The target is a bacterial biotin/lipoyl-binding protein, or a domain of it: MKRCFQIGDATVCASFQRRSPTEVEIAIGDDATTFRVAQSGQRVSLRTSERNYTAVSAREKDKAYVWLDGYVYELTELEESTEGHTVHGDADVIRAPMPGIVIKIDTRPGEFVAKDQIVAVLEAMKMEHNLRAPRAGTIEAVHVSNGQTVSADTPLVQLKKP

The starting design is a 73-residue minibinder: GGDDEDFFYINPAGERVPFTPASPETIKALALEHNKPEYKAARRKYLKAKGRKPISKKEFRKLAPLLAAFAAQ

Here is the predicted structure of the unmutated complex.
Amino acid sequence: MKRCFQIGDATVCASFQRRSPTEVEIAIGDDATTFRVAQSGQRVSLRTSERNYTAVSAREKDKAYVWLDGYVYELTELEESTEGHTVHGDADVIRAPMPGIVIKIDTRPGEFVAKDQIVAVLEAMKMEHNLRAPRAGTIEAVHVSNGQTVSADTPLVQLKKP
Amino acid sequence: GGDDEDFFYINPAGERVPFTPASPETIKALALEHNKPEYKAARRKYLKAKGRKPISKKEFRKLAPLLAAFAAQ
């Protein structure tokens, strides 16, 4: 299980795997389901063989508020146990947190960035999402270009190791 | 309702009430209000009139983590 969420009184842990540019598999225990996902501005469409769903979500730190078919829900993403406190994997790479289009990436290899400095802007669900450096460091590589469509967890910017 | 960019909720009178999610505070306030019984009843009536079943807890258990991951990722 890769990610866990608190939803009301329940904890749900799920693994996610992108199967194609438009398909994401979610597995909860032994129950795996593939959704066809399409995003238009803030609207996310989810499709299975049985049903279509249209949703919108908004984020405040560890909380997500999901608008689904006239209903509004609150979810809290639970922190995973840290693999290492140095966070060398997470702290060295700025990744896309969701599928979207890179609308601004102006940093270059060799450039110094401060912690929380905006290094990329991603458009998803008709919103601009600022992606910030997790620590101060020097840019080692930029893996994507302006206008590029990316999936979740795509590496965007690599910082040099401390 | 539509697949346009409108955001809405159903009030206790059964009306679609549009809103613009300008902030997490606004969406949070709507989420708290939607937990009240009169709003739940209005949503059920609205969906029934449109020939839809409410999203079950089992369905929601799959959808919500995926939608939250999109908001987080």

The site is made mostly of β-strands. The binder's third helix lies along a hydrophobic surface that includes target F5, F16, F35, L46 and L68. Its short strand and first two helices meet target Y65, W67 and Y71, and charged target residues such as R51, E60 and D69 border these patches.

Every structure and shift in binding described here is computed from a predicted interface, not measured. All changes are made in the binder.

## Step 1: A22D and L47F

With A22D and L47F, computed binding goes up from the starting design. In helix 2, F47 rests against target Y71 as the leucine did, but offers a broader, aromatic face. Loop position 22, previously without a steady partner, now grazes target Q42. Either change could be responsible, and both are kept.

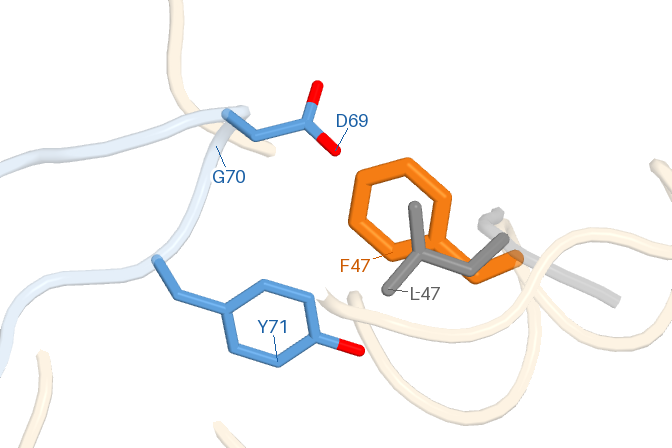
L47F near target D69, G70 and Y71, with the old binder laid onto the new pose, the old side chain gray, the new one orange and target residues blue. The close-ups each come from a single predicted structure, whose polar contacts are dashed; the text follows the consensus of the predictions, so the two can differ.

## Step 2: P24L

P24L is predicted to be beneficial. In helix 1, the proline only skims target Q42 and A58, whereas leucine settles against A58, E60 and Y65. Its longer nonpolar side chain probably covers surface that proline cannot reach. Farther along the helix, binder A31 gains contact with target V72. The change is carried forward.

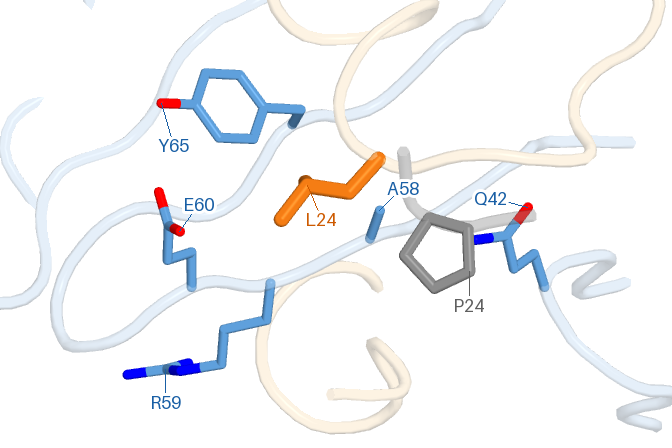
P24L with target Q42, A58, R59, E60 and Y65.

## Step 3: F47L

The reversal F47L has a negative predicted effect. In the best design so far, F47 lies against target D69, which leucine scarcely reaches. This suggests that the larger ring fits this target loop better and contributes to the gain in step 1. F47 stays.

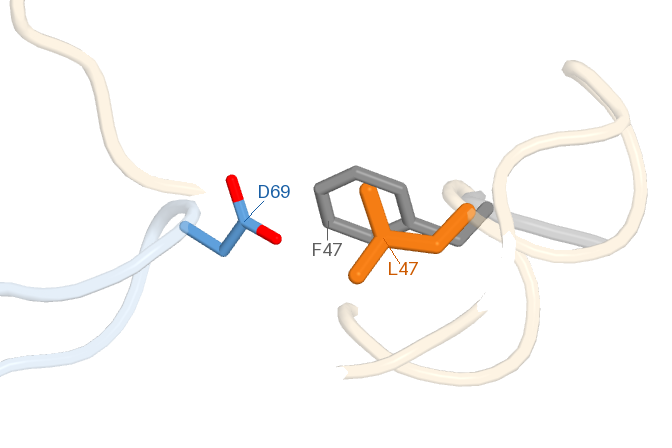
F47L beside target D69.

## Step 4: D6E, R61E and A72P

Together, D6E, R61E and A72P send computed binding up. Loop residue E6 forms a salt bridge with target R43 that the shorter aspartate lacks. In helix 3, position 61 still touches target V12 but gives up its salt bridge to target D9, which pairs with binder K57 instead. Near the C-terminus, P72 retains a backbone hydrogen bond to target R59 and adds contact with Q42, perhaps also stiffening the tail. Their contributions cannot be separated, and all three are kept.

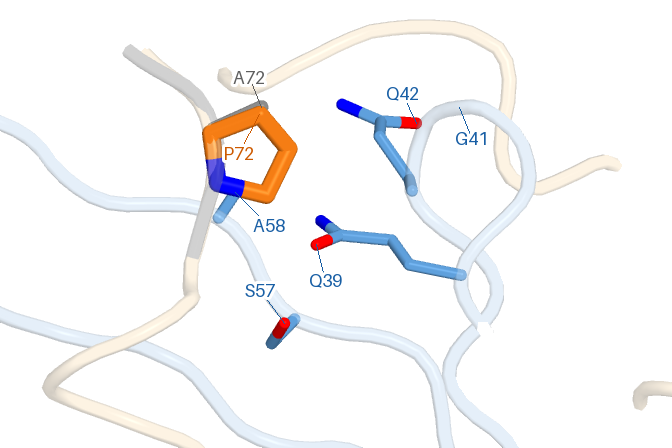
A72P near target Q39, Q42, S57 and A58, with the old binder laid onto the new pose.

## Step 5: A31L, F60K and F70L

With A31L, F60K and F70L, computed binding goes down sharply. In helix 1, L31 brings extra bulk to target Y65 and V72. In helix 3, K60 keeps target I7 and Y73 but loses the ring's contacts with V66, L68 and L75, while L70 trades target V24 for V37. Any of these could be costly, and none is kept.

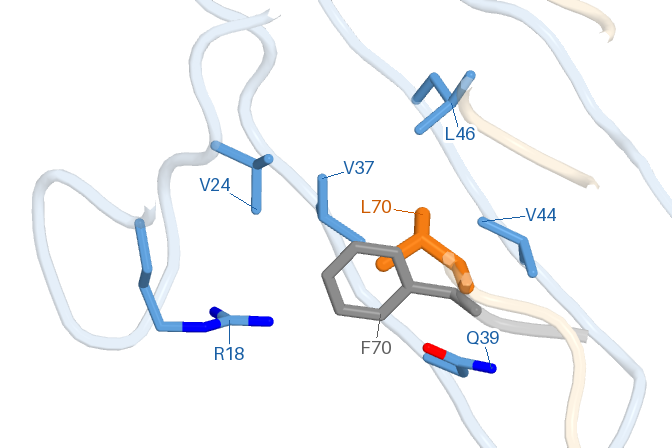
F70L among target V24, V37, Q39 and L46.

## Step 6: E5A, A31L and F70L

The set E5A, A31L and F70L is predicted to be strongly deleterious. Loop position 5 has no steady partner in either form, and the two leucines make the same contacts as in step 5. Binder F60 is intact, so a large loss does not require F60K. The set is dropped.

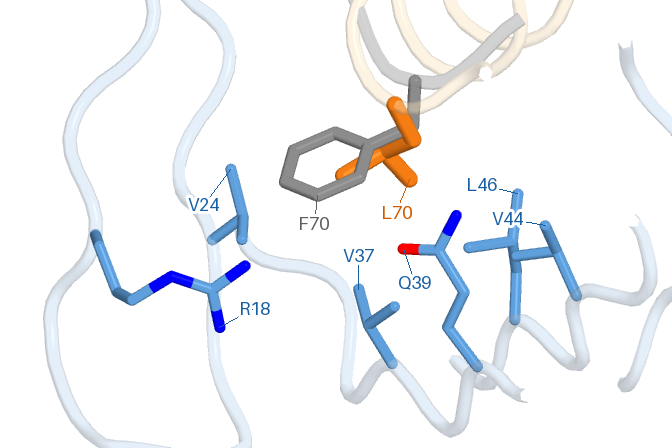
F70L with target V24, V37 and Q39.

## Step 7: A31L, E33K and F70L

For A31L, E33K and F70L, the predicted effect is strongly negative. Position 33 in helix 1 makes no lasting contact with either charge. L70 again shifts to target V37, L31 additionally reaches target Y73, and binder H34 loses its backbone hydrogen bond to target Y71. The recurring leucines are the likelier cause, and all three changes are discarded.

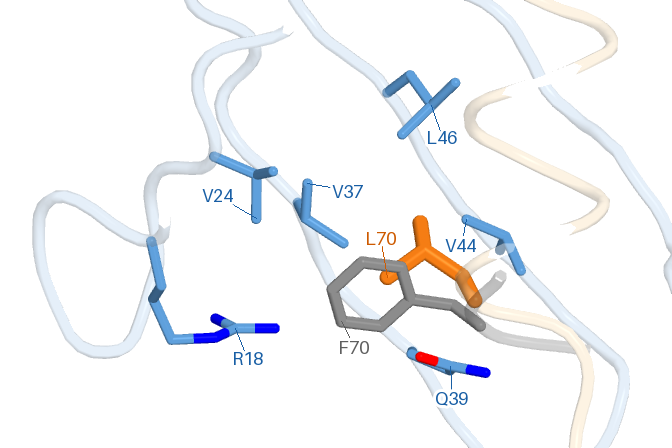
F70L beside target V24, V37, V44 and L46.

## Step 8: E25G, L66M and A69S

E25G, L66M and A69S bring computed binding down steeply. In helix 3, M66 loses target F16 while adding I26 and V37, and S69 keeps target F16 while adding a hydrogen bond to R3. Position 25 has no steady contact before or after. The contacts alone do not explain the loss, though glycine and serine may destabilize their helices. None is retained.

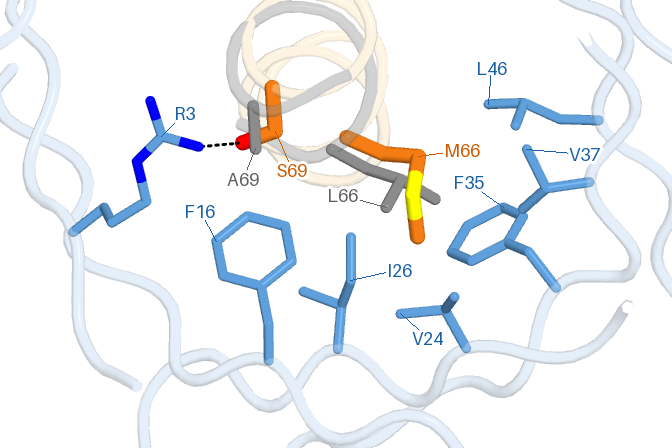
L66M and A69S with target R3, F16, V24, I26, F35 and V37.

## Step 9: P12A, A31L and F70L

Combining P12A, A31L and F70L is predicted to be highly deleterious. Neither proline nor alanine at loop position 12 engages the target. L31 extends to target Y73 and E74, L70 exchanges target V24 for V37, and binder H34 again loses its bond to target Y71. Touching more residues need not mean fitting better, and the set is rejected.

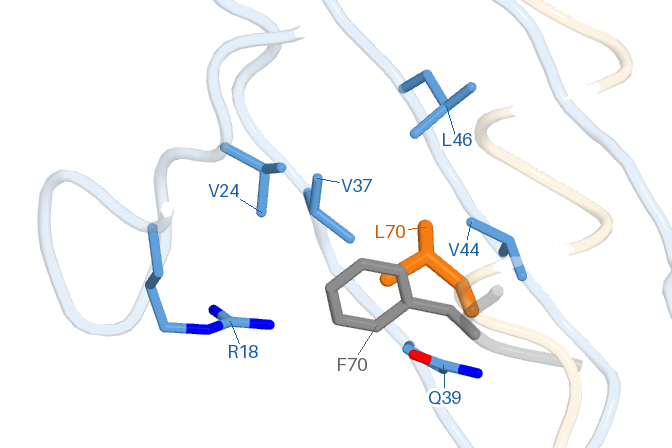
F70L near target R18, V24, V37 and Q39.

## Step 10: A31L and F60K

The pair A31L and F60K has a large negative predicted effect. L31 moves from target V72 to W67, and binder L24 and I27 lose target Y65. Of the target pocket around the former phenylalanine, K60 retains only Y73. This loss arises with binder F70 still present. Neither change is kept.

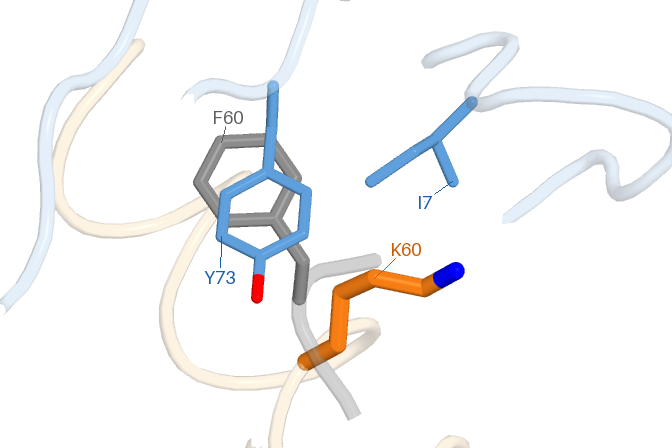
F60K with target I7 and Y73, the old binder laid onto the new pose.

## Step 11: Y39F

With Y39F, computed binding goes down. This helix 2 tyrosine only brushes target Y71, and without its hydroxyl the ring has no steady partner. So faint a contact does not clearly explain the result. Y39 remains.

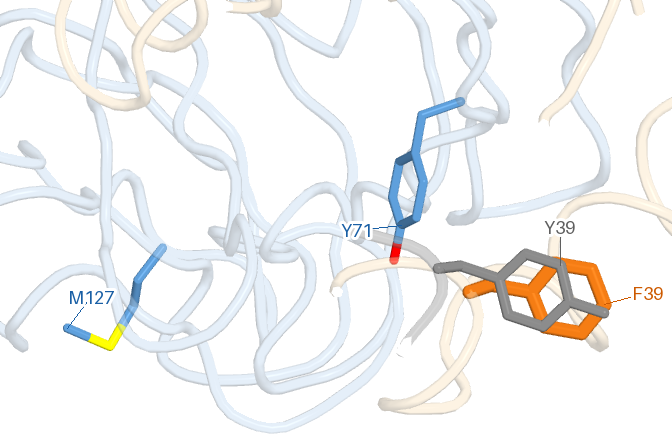
Y39F near target Y71 and M127.

## Step 12: L24M, K28E and E59L

L24M, K28E and E59L are together predicted to be strongly deleterious. M24 preserves the leucine's contacts and adds target R59. K28E turns a salt bridge with target E60 into a meeting of like charges. In helix 3, L59 touches target F35 and Y53 but forfeits the glutamate's salt bridge to R51 and hydrogen bond to Y53. Lost charge pairing is a plausible cause, and the changes are set aside.

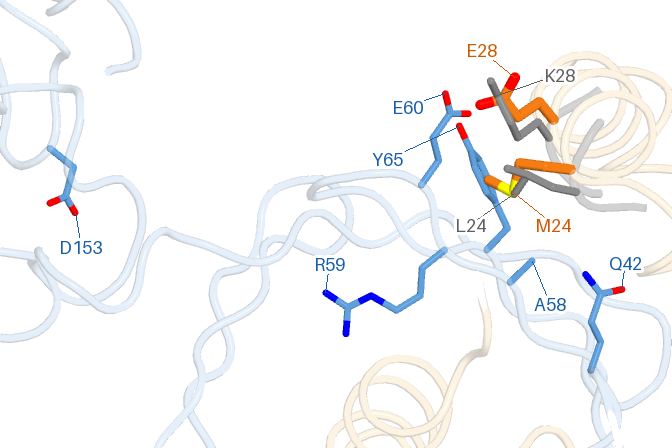
L24M and K28E with target A58, R59, E60 and Y65.

## Step 13: A31L

A31L alone sends computed binding far down. Alanine fits against target Y65 and V72. Leucine also reaches W67, but binder L24 loses target E60 and Y65, and binder I27 loses Y65 too. The added bulk probably unseats helix 1. This change could by itself account for the large losses in steps 5, 6, 7, 9 and 10, and A31 stays.

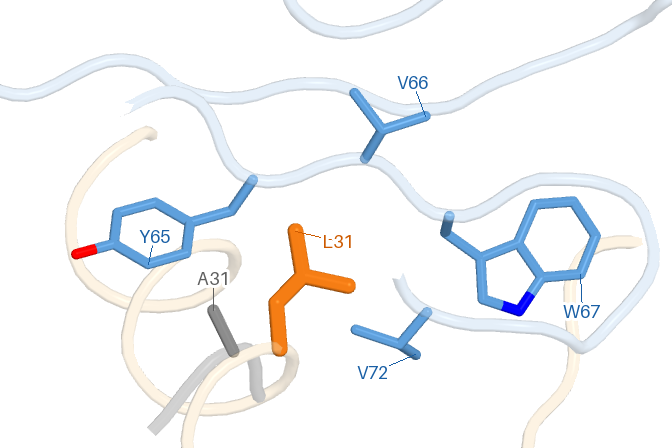
A31L against target Y65, W67 and V72, with the old binder laid onto the new pose.

## Step 14: L24P and E33R

The predicted effect of L24P with E33R is strongly negative. Proline touches target Q42 but surrenders the leucine's contacts with A58, E60 and Y65, while position 33 still has no steady partner. Step 2 points to the proline as the likelier cause. Both changes are dropped.

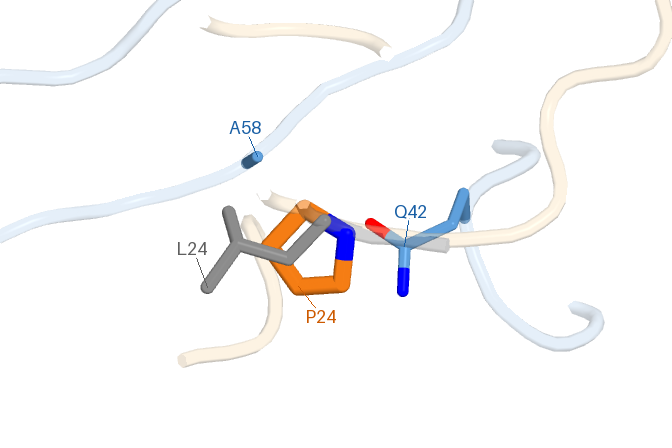
L24P near target Q42 and A58, with the old binder laid onto the new pose.

## Step 15: I10V and F70L

I10V and F70L take computed binding down. Strand position 10 only grazes target G70 in either form. L70 keeps the backbone hydrogen bond to target Q39 but again leaves V24 for V37. The aromatic ring may suit this hydrophobic patch better, although F70L is not tested alone. Neither is adopted.

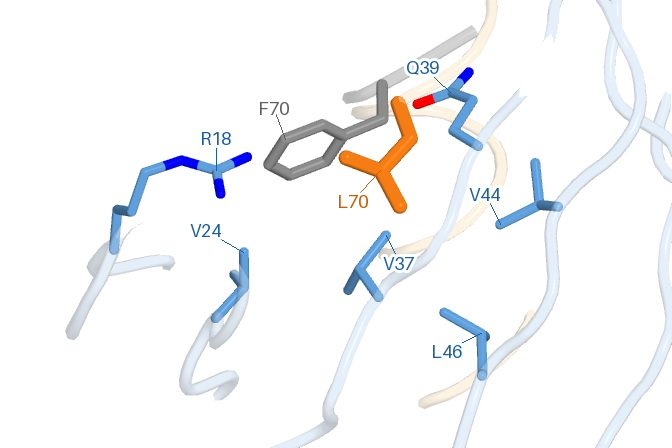
F70L among target V24, V37, Q39 and V44.

## Step 16: L32A and F60K

L32A with F60K is predicted to be deleterious. Position 32 in helix 1 has no lasting contact before or after. K60 holds target I7 and Y73 but loses V66, L68 and L75, as expected if a flexible, charged chain fills a nonpolar pocket poorly. A cost from L32A cannot be excluded, and both are discarded.

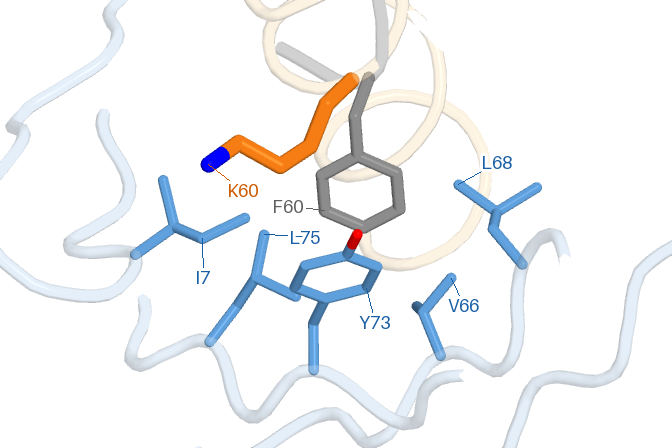
F60K with target I7, V66, L68, Y73 and L75.

## Step 17: F8A and P54K

With F8A and P54K, computed binding goes down markedly. In the binder's strand, A8 keeps the backbone hydrogen bond to target W67 but loses the ring's packing against W67 and G70. Loop position 54 merely shifts a glancing contact from target D69 to Y71. The missing ring is a likely cause, though removing proline may also loosen the loop. Neither change is kept.

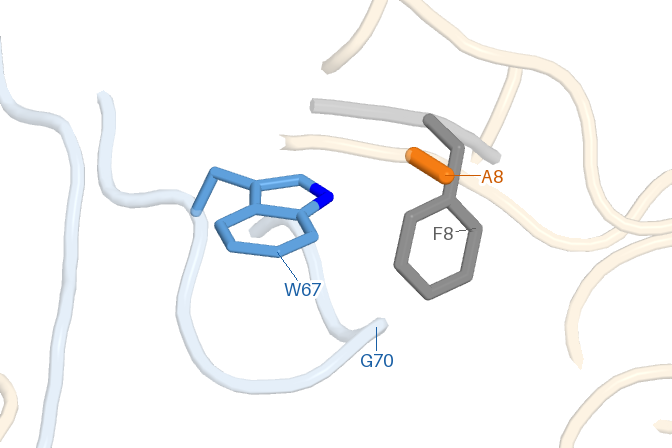
F8A beside target W67 and G70.

## What the target favors

The best design overall comes from step 4 and carries D6E, A22D, P24L, L47F, R61E and A72P. Its computed binding is far above that of the start, and its interface is predicted with confidence.

Its sequence is: GGDDEEFFYINPAGERVPFTPDSLETIKALALEHNKPEYKAARRKYFKAKGRKPISKKEFEKLAPLLAAFAPQ

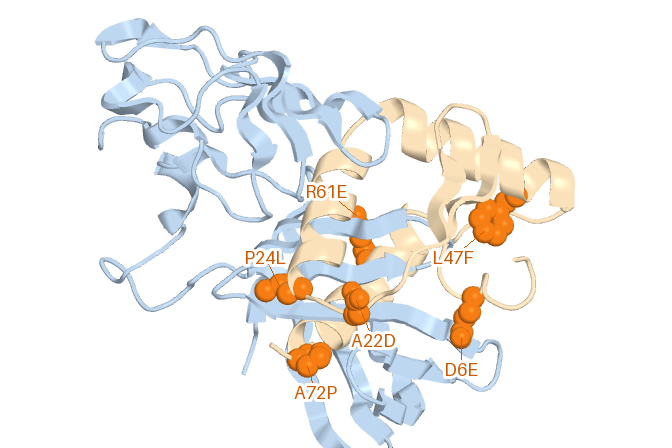
The final complex, with the target pale blue, the binder pale orange and side chains that differ from the start as orange spheres.

The predictions favor a binder whose third helix presents F60, L63, L66, L67 and F70 to the target's hydrophobic strands. Elsewhere, single changes give the clearest guidance on size: leucine at 24 to reach target Y65, a small alanine at 31 against target Y65 and V72, and phenylalanine at 47 beside target D69. Tyrosine is also preferred to phenylalanine at 39, for less evident reasons.

Grouped changes give more tentative support to aromatic rings at binder positions 8, 60 and 70, proline at 72, and complementary charges around the edge, where binder E6, K28, K57 and E59 pair with target R43, E60, D9 and R51, respectively. The predictions disfavor extra bulk at 31 and proline at 24, and probably also lysine at 60, loss of the ring at 8, and an acidic side chain at 28 facing target E60.